# Changing a nanobody against a PLAT domain-containing protein

The target was a PLAT domain-containing protein from Proteaceae: MGMSVKDHHLFFFFALVLSSAIVAQCDDCVYTVLVKTGSNIKGGTDSIISLNLSSADGDSLEISNLVSWGGLGGPGRDYFERGNVDLFRGKAKCLKTPVCAMKLTSDGSGRHHGWFCKYVDVASDRAHQHFTVEQWLAKDAPPFELQAIRNNCSHGLKNHRKLQQQQIPSDFTII

The starting nanobody, numbered sequentially along its chain like the target, was: QVQLQESGGGLVQAGGSLRLSCAASGNTRRLLLLGWYRQAPGKEREFVAAIWIGDATAYADSVKGRFTISRDNAKNTVYLQMNSLKPEDTAVYYCASLNYDYWGQGTQVTVSS

A model of the two together, with the target as the first chain:
């Protein structure tokens, strides 16, 4: 209801609940996220982990709590423990072009509030993207950041040109 | 449309082994993620294992070290090797595409004590 009082929404809002449902939420896609936690001492976390995914056209989606959004181990799993591979699957806004950037965030809460993340993999019906992290998300370990930001959007374009110029080995399968 | 067909279920004694297969057919070109869920009577469906592009794997804690997921891309088939089976592994096992919302019809696994 953020539209001006002059808009047609006042006339349609009461009678046409359909317009809000159609306009806002028709475009959902299935995303699967794999997160590898390092085996470092105290590398696991009890903190809430969120993930923002974005694409080259500036479009983005937000997952404010990976566990509640789509944790595949169920509510009893100790997510983000040392050495874990954790898998998350859920619906979110469809990005129009493939994911190429992410922001991974820990809220720093809980008893084990530092976290070493090795990587994040993201897959949907349109693409697979790997994000190397290799970073503490912690207040008390270098780099003393609760976020990891990875942007491969321009690197993806540059890497594509480089690889074509350098003769890439052909023994990898790509979808 | 993608079709997923499970096979290999059956009755086995505790401590035994079974190998489940999931054959994918149809528009399989974009199947990046396949996995297994299971559902015991009266319980919610739970994740078992998945295999990712590049052969990375994920397992539920209850099966880690006992079950192995693998893939044969030439046959569009994913396998679940289940060793050291326990009665609590008794369930209907479903193959699923995790990057689409496609599910097989399930195969029964029964582990007797």
């Amino acid at each position: 209801m953020g539209m001006s009082v002059k808009d047609h929404h006042l006339f349609f809002f009461f009678a046409l609940v359909l317009s809000s449902a159609i306009v806002a939420q028709c475009d959902d896609c299935v995303y699967t996220v794999l997160v590898k936690t390092g085996s470092n001492i105290k590398g696991g976390t009890d903190s809430i982990i969120s993930l923002n995914l974005s694409s080259a056209d500036g479009d983005s989606l937000e997952i404010s709590n990976l566990v509640s959004w789509g944790g595949l181990g169920g509510p009893g799993r100790d997510y983000f423990e040392r050495g874990n591979v954790d898998l998350f699957r859920g619906k979110a806004k469809c990005l129009k072009t493939p994911v190429c950037a992410m922001k991974l965030t820990s809220d720093g809460s809980g008893r084990h509030h530092g976290w070493f993340c090795k990587y994040v993999d993201v897959a949907s019906d349109r693409a697979h993207q790997h994000f190397t992290v290799e970073q503490w998300l912690a207040k008390d370990a270098p780099p003393f950041e609760l976020q990891a930001i990875r942007n491969n959007c321009s690197h993806g374009l540059k890497n594509h040109r480089k690889l074509q110029q350098q003769q890439i080995p052909s023994d990898f399968t790509i979808i | 449309q993608v079709q997923l067909q499970e096979s290999g279920g059956g009755l086995v004694q505790a401590g035994g082994s079974l190998r489940l297969s999931c054959a994918a057919s149809g528009n399989t070109r974009r199947l990046l993620l396949l996995g297994w869920y299971r559902q015991a009577p009266g319980k919610e469906r739970e994740f078992v294992a998945a295999i990712w592009i590049g052969d990375a794997t994920a397992y539920a804690d209850s099966v880690k070290g006992r079950f192995t997921i693998s893939r044969d891309n030439a046959k569009n088939t994913v396998y679940l090797q289940m060793n050291s089976l326990k009665p609590e592994d008794t369930a209907v096992y479903y193959c699923a595409s995790l990057n689409y919302d496609y599910w097989g019809q399930g195969t029964q696994v029964t582990v007797s004590s």

All structures and outcomes here were computed predictions, with nothing measured in a lab.

(1) The first variant put phenylalanine in place of Trp52 in the binder's CDR2 loop. The tryptophan had rested against the target's Thr32, Leu34, Leu87, Asp121, Ala123 and His128. Predicted binding was about the same, and the starting design remained the running best. The smaller ring kept only Leu34 and Leu87, suggesting that these greasy contacts mattered most.

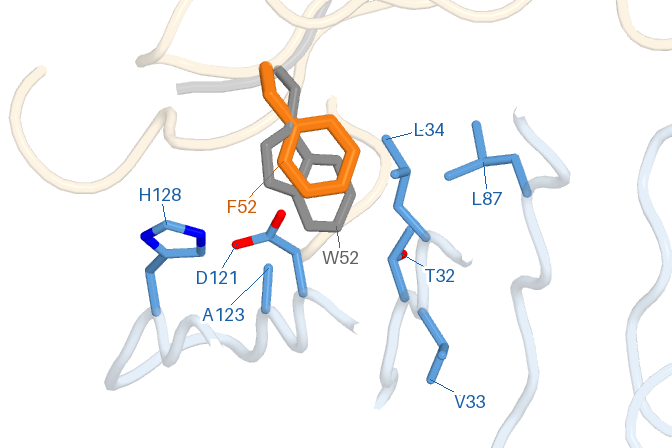
Phenylalanine in place of Trp52 near target Leu34, Leu87 and His128, with the old side chain gray, the new one orange and target residues blue. Dashes in these pictures mark polar contacts in a single prediction; a bond that most other predictions lack is treated as absent in the text.

(2) Asparagines went in place of both Gly54 and Ala56 in CDR2, neither of which had touched the target consistently. The variant was predicted to bind far worse and was dropped. The model could not place it reliably, so no contacts explained the loss, and neither change could be blamed alone.

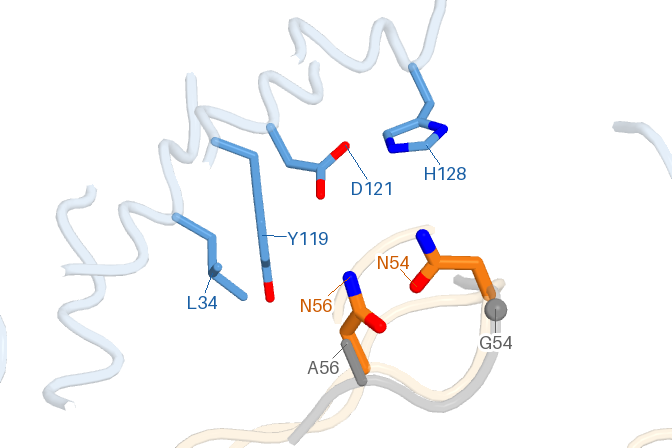
Asparagines in place of Gly54 and Ala56, laid onto the earlier pose near target Tyr119, Asp121 and His128.

(3) Next came threonine in place of Ile53, a CDR2 residue that had leaned on the target's His128. The predicted effect was negative, and isoleucine stayed. Threonine met the target's Thr173 instead, while binder Arg30 and Tyr100 lost hydrogen bonds and Leu98 lost its packing on target Arg89. A nonpolar side chain against His128 may have helped seat the whole binder.

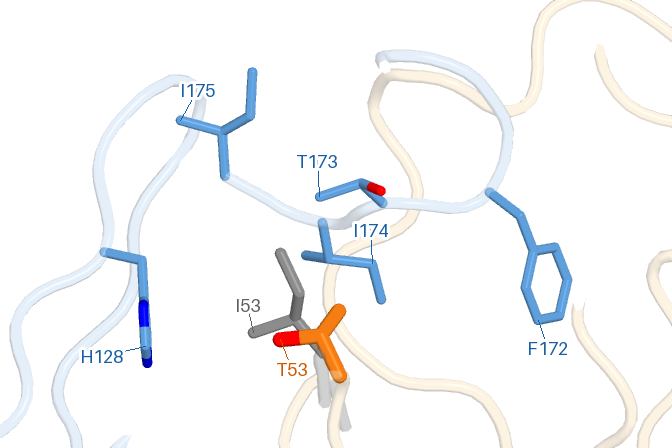
Threonine in place of Ile53, with target His128 and Thr173.

(4) In CDR1, valine went in place of the binder's Leu33, which had contacted the target's Thr32. This variant was predicted to bind better and became the running best. Valine only grazed target Thr32 and Ala123, so new contacts did not explain the gain. Its shorter side chain may have let neighbouring residues settle.

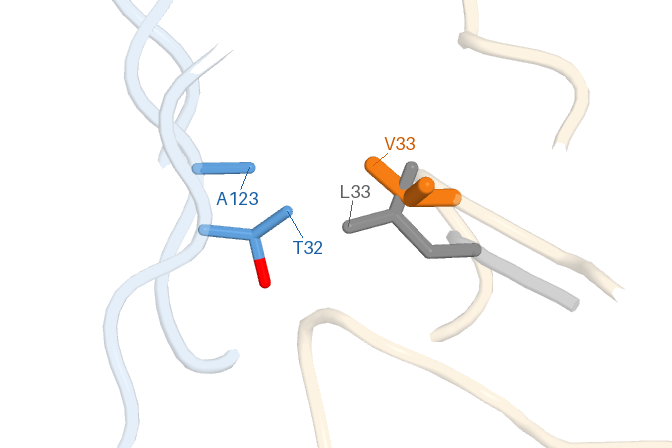
Valine in place of Leu33, with target Thr32 and Ala123.

(5) Phenylalanine in place of Trp52 was tried again, now with valine at binder position 33. Here the tryptophan had touched target Thr32, Val33, Leu34, Leu87 and Asp121 through Ala123, and had hydrogen-bonded to His128. The predicted effect was positive, and the change was kept. Phenylalanine lay against Thr32, Leu34, Leu87 and Asp121, and binder Ala56 reached Leu34. The compact ring perhaps allowed a closer fit, but only alongside the valine.

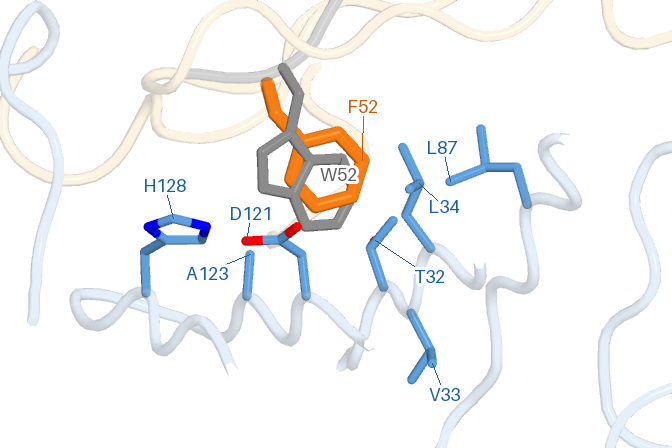
Phenylalanine in place of Trp52, with target Thr32, Leu34, Leu87 and Asp121.

(6) This variant had tyrosine in place of Asn99 in CDR3. The asparagine had nestled against the target's Ala123 and Ser124 and hydrogen-bonded to the backbone of Ser124 and Asp125. It was predicted to bind far worse, so the running best stood. No dependable pose emerged, but a bulky ring plausibly could not fit where a small amide had met the backbone.

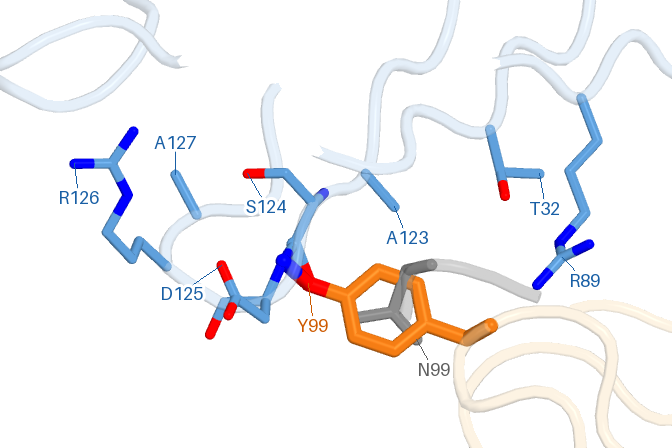
Tyrosine in place of Asn99, with target Ala123, Ser124 and Asp125.

(7) Serine went in place of Leu98, a CDR3 residue that had pressed against the target's Arg89 and made backbone hydrogen bonds to Thr32 and Arg89. The predicted effect was negative, and leucine was retained. The hydrogen bonds survived, but the packing vanished and the binder shifted. Leucine had probably steadied the loop by covering the nonpolar stretch of the arginine.

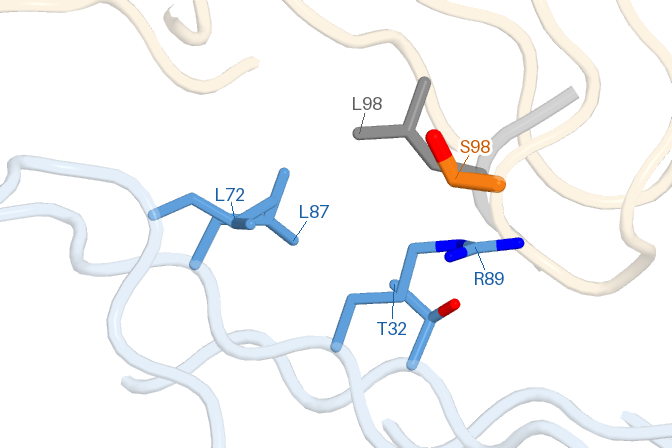
Serine in place of Leu98, with target Thr32 and Arg89.

(8) Two changes came together: asparagine in place of the binder's Leu32 in CDR1, and glutamine in place of Asn99. The leucine had touched target Arg126, Ala127, His128 and Ile174, while Asn99 had held the Ala123 to Asp125 stretch. The pair was predicted to bind worse and was discarded. Asn32 reached only His128, and Gln99 bonded to the backbone of Ser124 but not Asp125. The binder shifted, gaining some contacts and losing others, including Tyr100's bond to target Arg89. Either change could have been responsible.

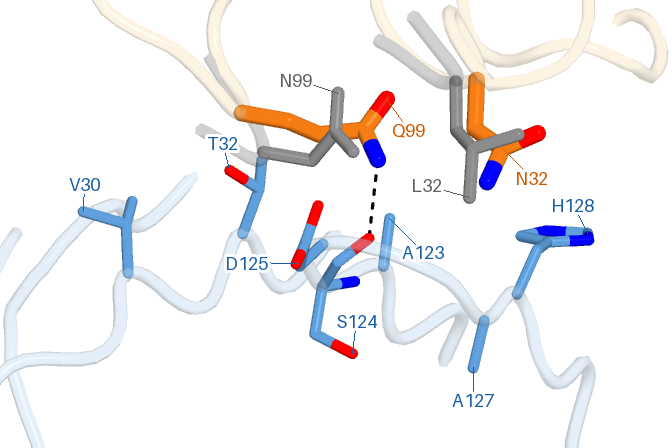
Asparagine in place of Leu32 and glutamine in place of Asn99, with target Ser124, Asp125 and His128.

(9) Tyrosine then went in place of the same Leu32, which had lain along the target's Arg126 to His128 and Ile174. Predicted to bind better, this variant became the running best. The ring kept Arg126 through His128, and binder Tyr100 gained a hydrogen bond to the backbone of target Asp125. Binder Arg30 lost its salt bridge to Asp125 but also escaped the like charge of Arg126. A broad aromatic face, reduced repulsion or both may have helped.

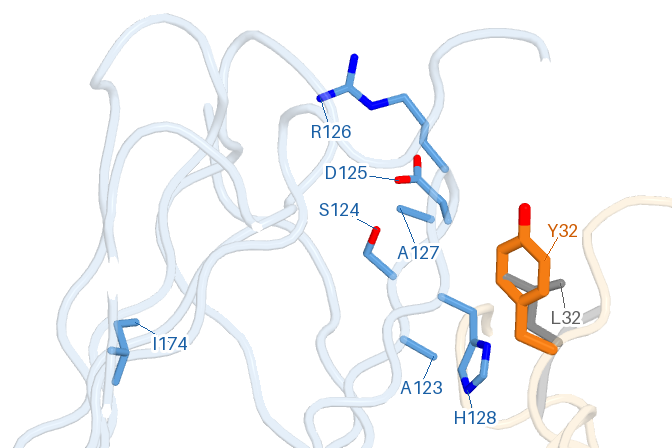
Tyrosine in place of Leu32, with target Arg126, Ala127 and His128.

(10) Arginine went in place of Asn99, which still touched target Ala123 and Ser124 and bonded to the Ser124 backbone. The predicted effect was strongly negative, and the change was rejected. Arginine formed a salt bridge with target Asp125, but binder Leu98 lost its hold on Thr32 and its packing on Arg89, and Tyr100 lost its backbone bond to Arg89. The long side chain apparently dislodged CDR3, costing more than the charge pair returned.

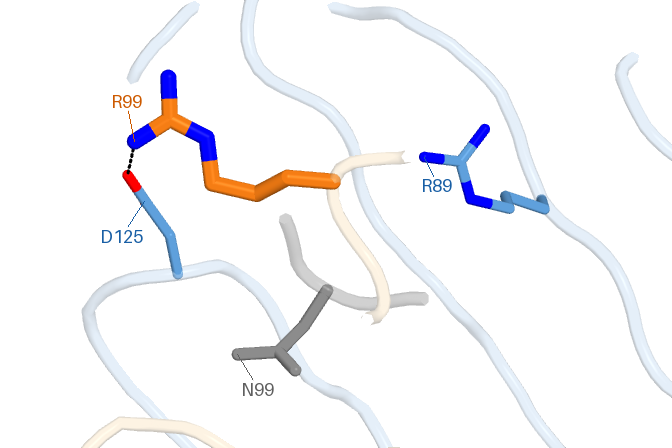
Arginine in place of Asn99, with the old binder laid onto the new pose near target Arg89 and Asp125.

(11) Another variant put histidine in place of Asn99, whose partners were again target Ala123 and Ser124. It was predicted to bind worse and was not kept. Histidine touched both residues but made no hydrogen bond to the Ser124 backbone. Its ring probably could not adopt the amide's geometry.

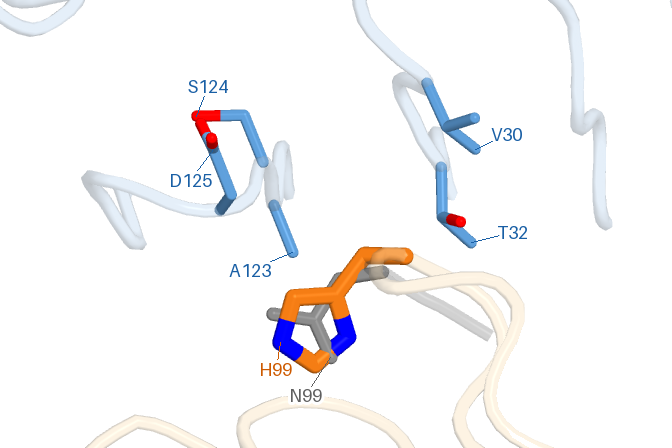
Histidine in place of Asn99, with target Ala123 and Ser124.

(12) Glutamine in place of Asn99 was now tried alone at this site beside target Ala123 and Ser124. The predicted effect was negative, leaving the running best unchanged. Glutamine kept the backbone bond to Ser124 but lost Ala123, and binder Arg30 left target Arg126. The amide alone was therefore not enough. Every replacement had been larger than asparagine, which pointed to limited room.

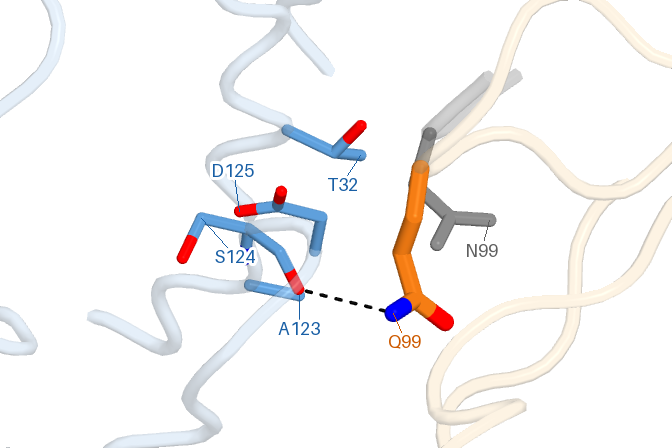
Glutamine in place of Asn99, with target Ala123 and Ser124.

(13) This variant combined asparagine in place of Ala56 with threonine in place of Tyr100 in CDR3. The alanine had touched target Leu34, while the tyrosine had made a backbone bond to Arg89 and both touched Asp125 and bonded to its backbone. The variant was predicted to bind better, and both changes were carried forward. Asn56 kept Leu34, reached Tyr119 and hydrogen-bonded to Asp121. Thr100 kept the Arg89 bond and touched Asp125 without bonding to it. A hydrogen-bond donor beside acidic Asp121 was a plausible benefit, though neither change was isolated.

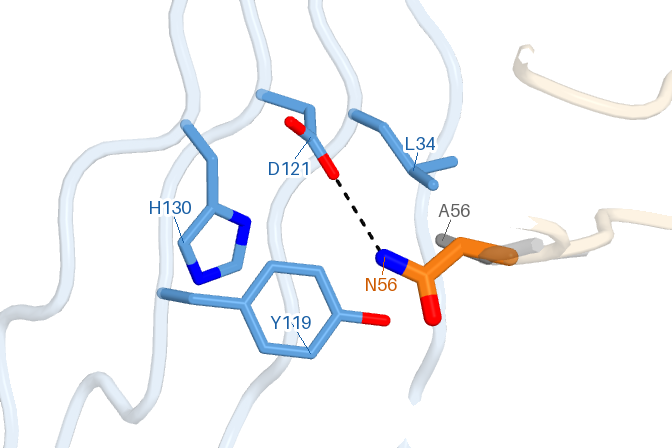
Asparagine in place of Ala56, with target Leu34, Tyr119 and Asp121.

(14) Asparagine went in place of Gly54 and glycine in place of Asp55, two CDR2 residues without lasting target contacts. The predicted effect was positive, giving a new running best. Asn54 hydrogen-bonded to target Asp121 and touched His128, while Gly55 stayed clear. Binder Phe52 gained His128, and Tyr32 lost Ala123. The asparagine pair that had fared badly in variant 2 was now accommodated. Glycine may have eased the turn or removed a charge that repelled Asp121, but other positions had also changed since then.

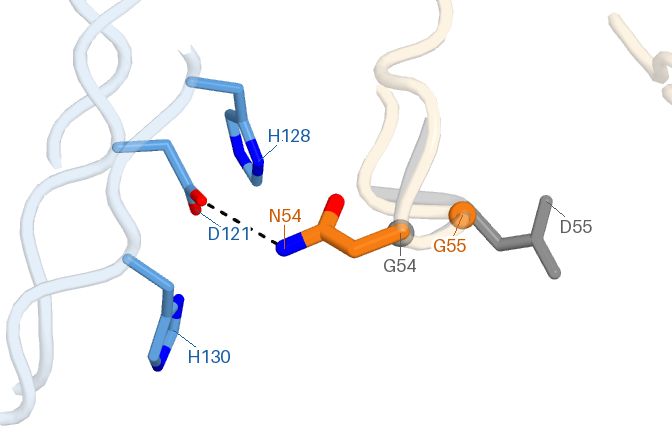
Asparagine in place of Gly54 and glycine in place of Asp55, with target Asp121 and His128.

(15) In CDR3, arginine went in place of Ser97, which had only brushed the target's Arg89. The variant was predicted to bind about equally well, and serine stayed. Arginine formed a salt bridge with target Asp125 and a hydrogen bond to its backbone. The cost of immobilising and dehydrating a long, charged side chain may have cancelled that gain.

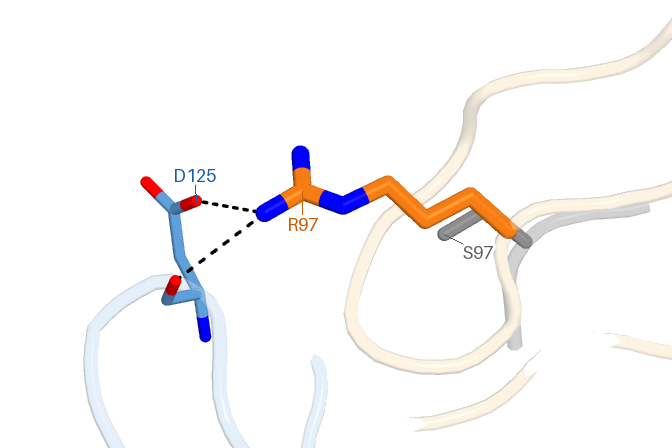
Arginine in place of Ser97, with target Asp125.

The best design overall was variant 14, which had a confidently modelled interface and was predicted to bind far better than the start. It carried Tyr32, Val33, Phe52, Asn54, Gly55, Asn56 and Thr100.

Its sequence was: QVQLQESGGGLVQAGGSLRLSCAASGNTRRLYVLGWYRQAPGKEREFVAAIFINGNTAYADSVKGRFTISRDNAKNTVYLQMNSLKPEDTAVYYCASLNTDYWGQGTQVTVSS

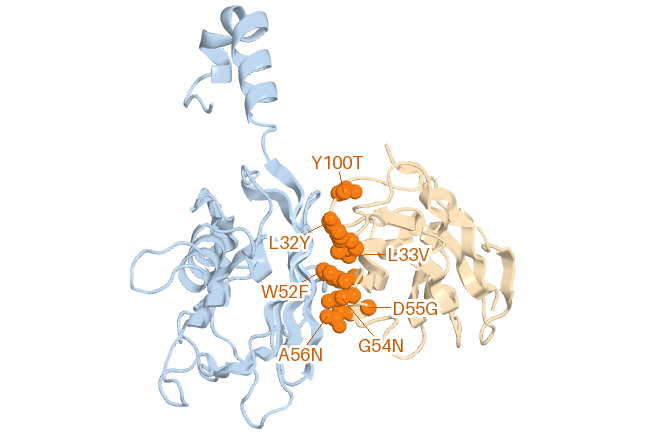
The final complex, with the target pale blue, the binder pale orange and side chains that differ from the start as orange spheres.

Against this target, the predictions favored nonpolar cover over the strand residues Thr32, Leu34 and Leu87, supplied by a compact aromatic at binder position 52 alongside valine at 33. Around the target's Arg126 to His128, they favored tyrosine at binder position 32 and isoleucine at 53. Asparagines at 54 and 56 suited target Asp121, although only in combination with other changes, including glycine at 55.

In CDR3, the predictions favored leucine at 98 against target Arg89, intact backbone bonds from 98 and 100, and asparagine at 99 beside Ser124. The binder's Phe47 and Ala58 on target Leu87, and its salt bridges from Asp61 to Arg77 and Asp101 to Arg89, also carried the modelled interface but were never varied.

The predictions disfavored small polar residues at binder positions 53 and 98 and anything larger than asparagine at 99. They also gave no reason to add an arginine aimed at target Asp125, since that salt bridge brought no gain from position 97 and came with a disrupted CDR3 from position 99.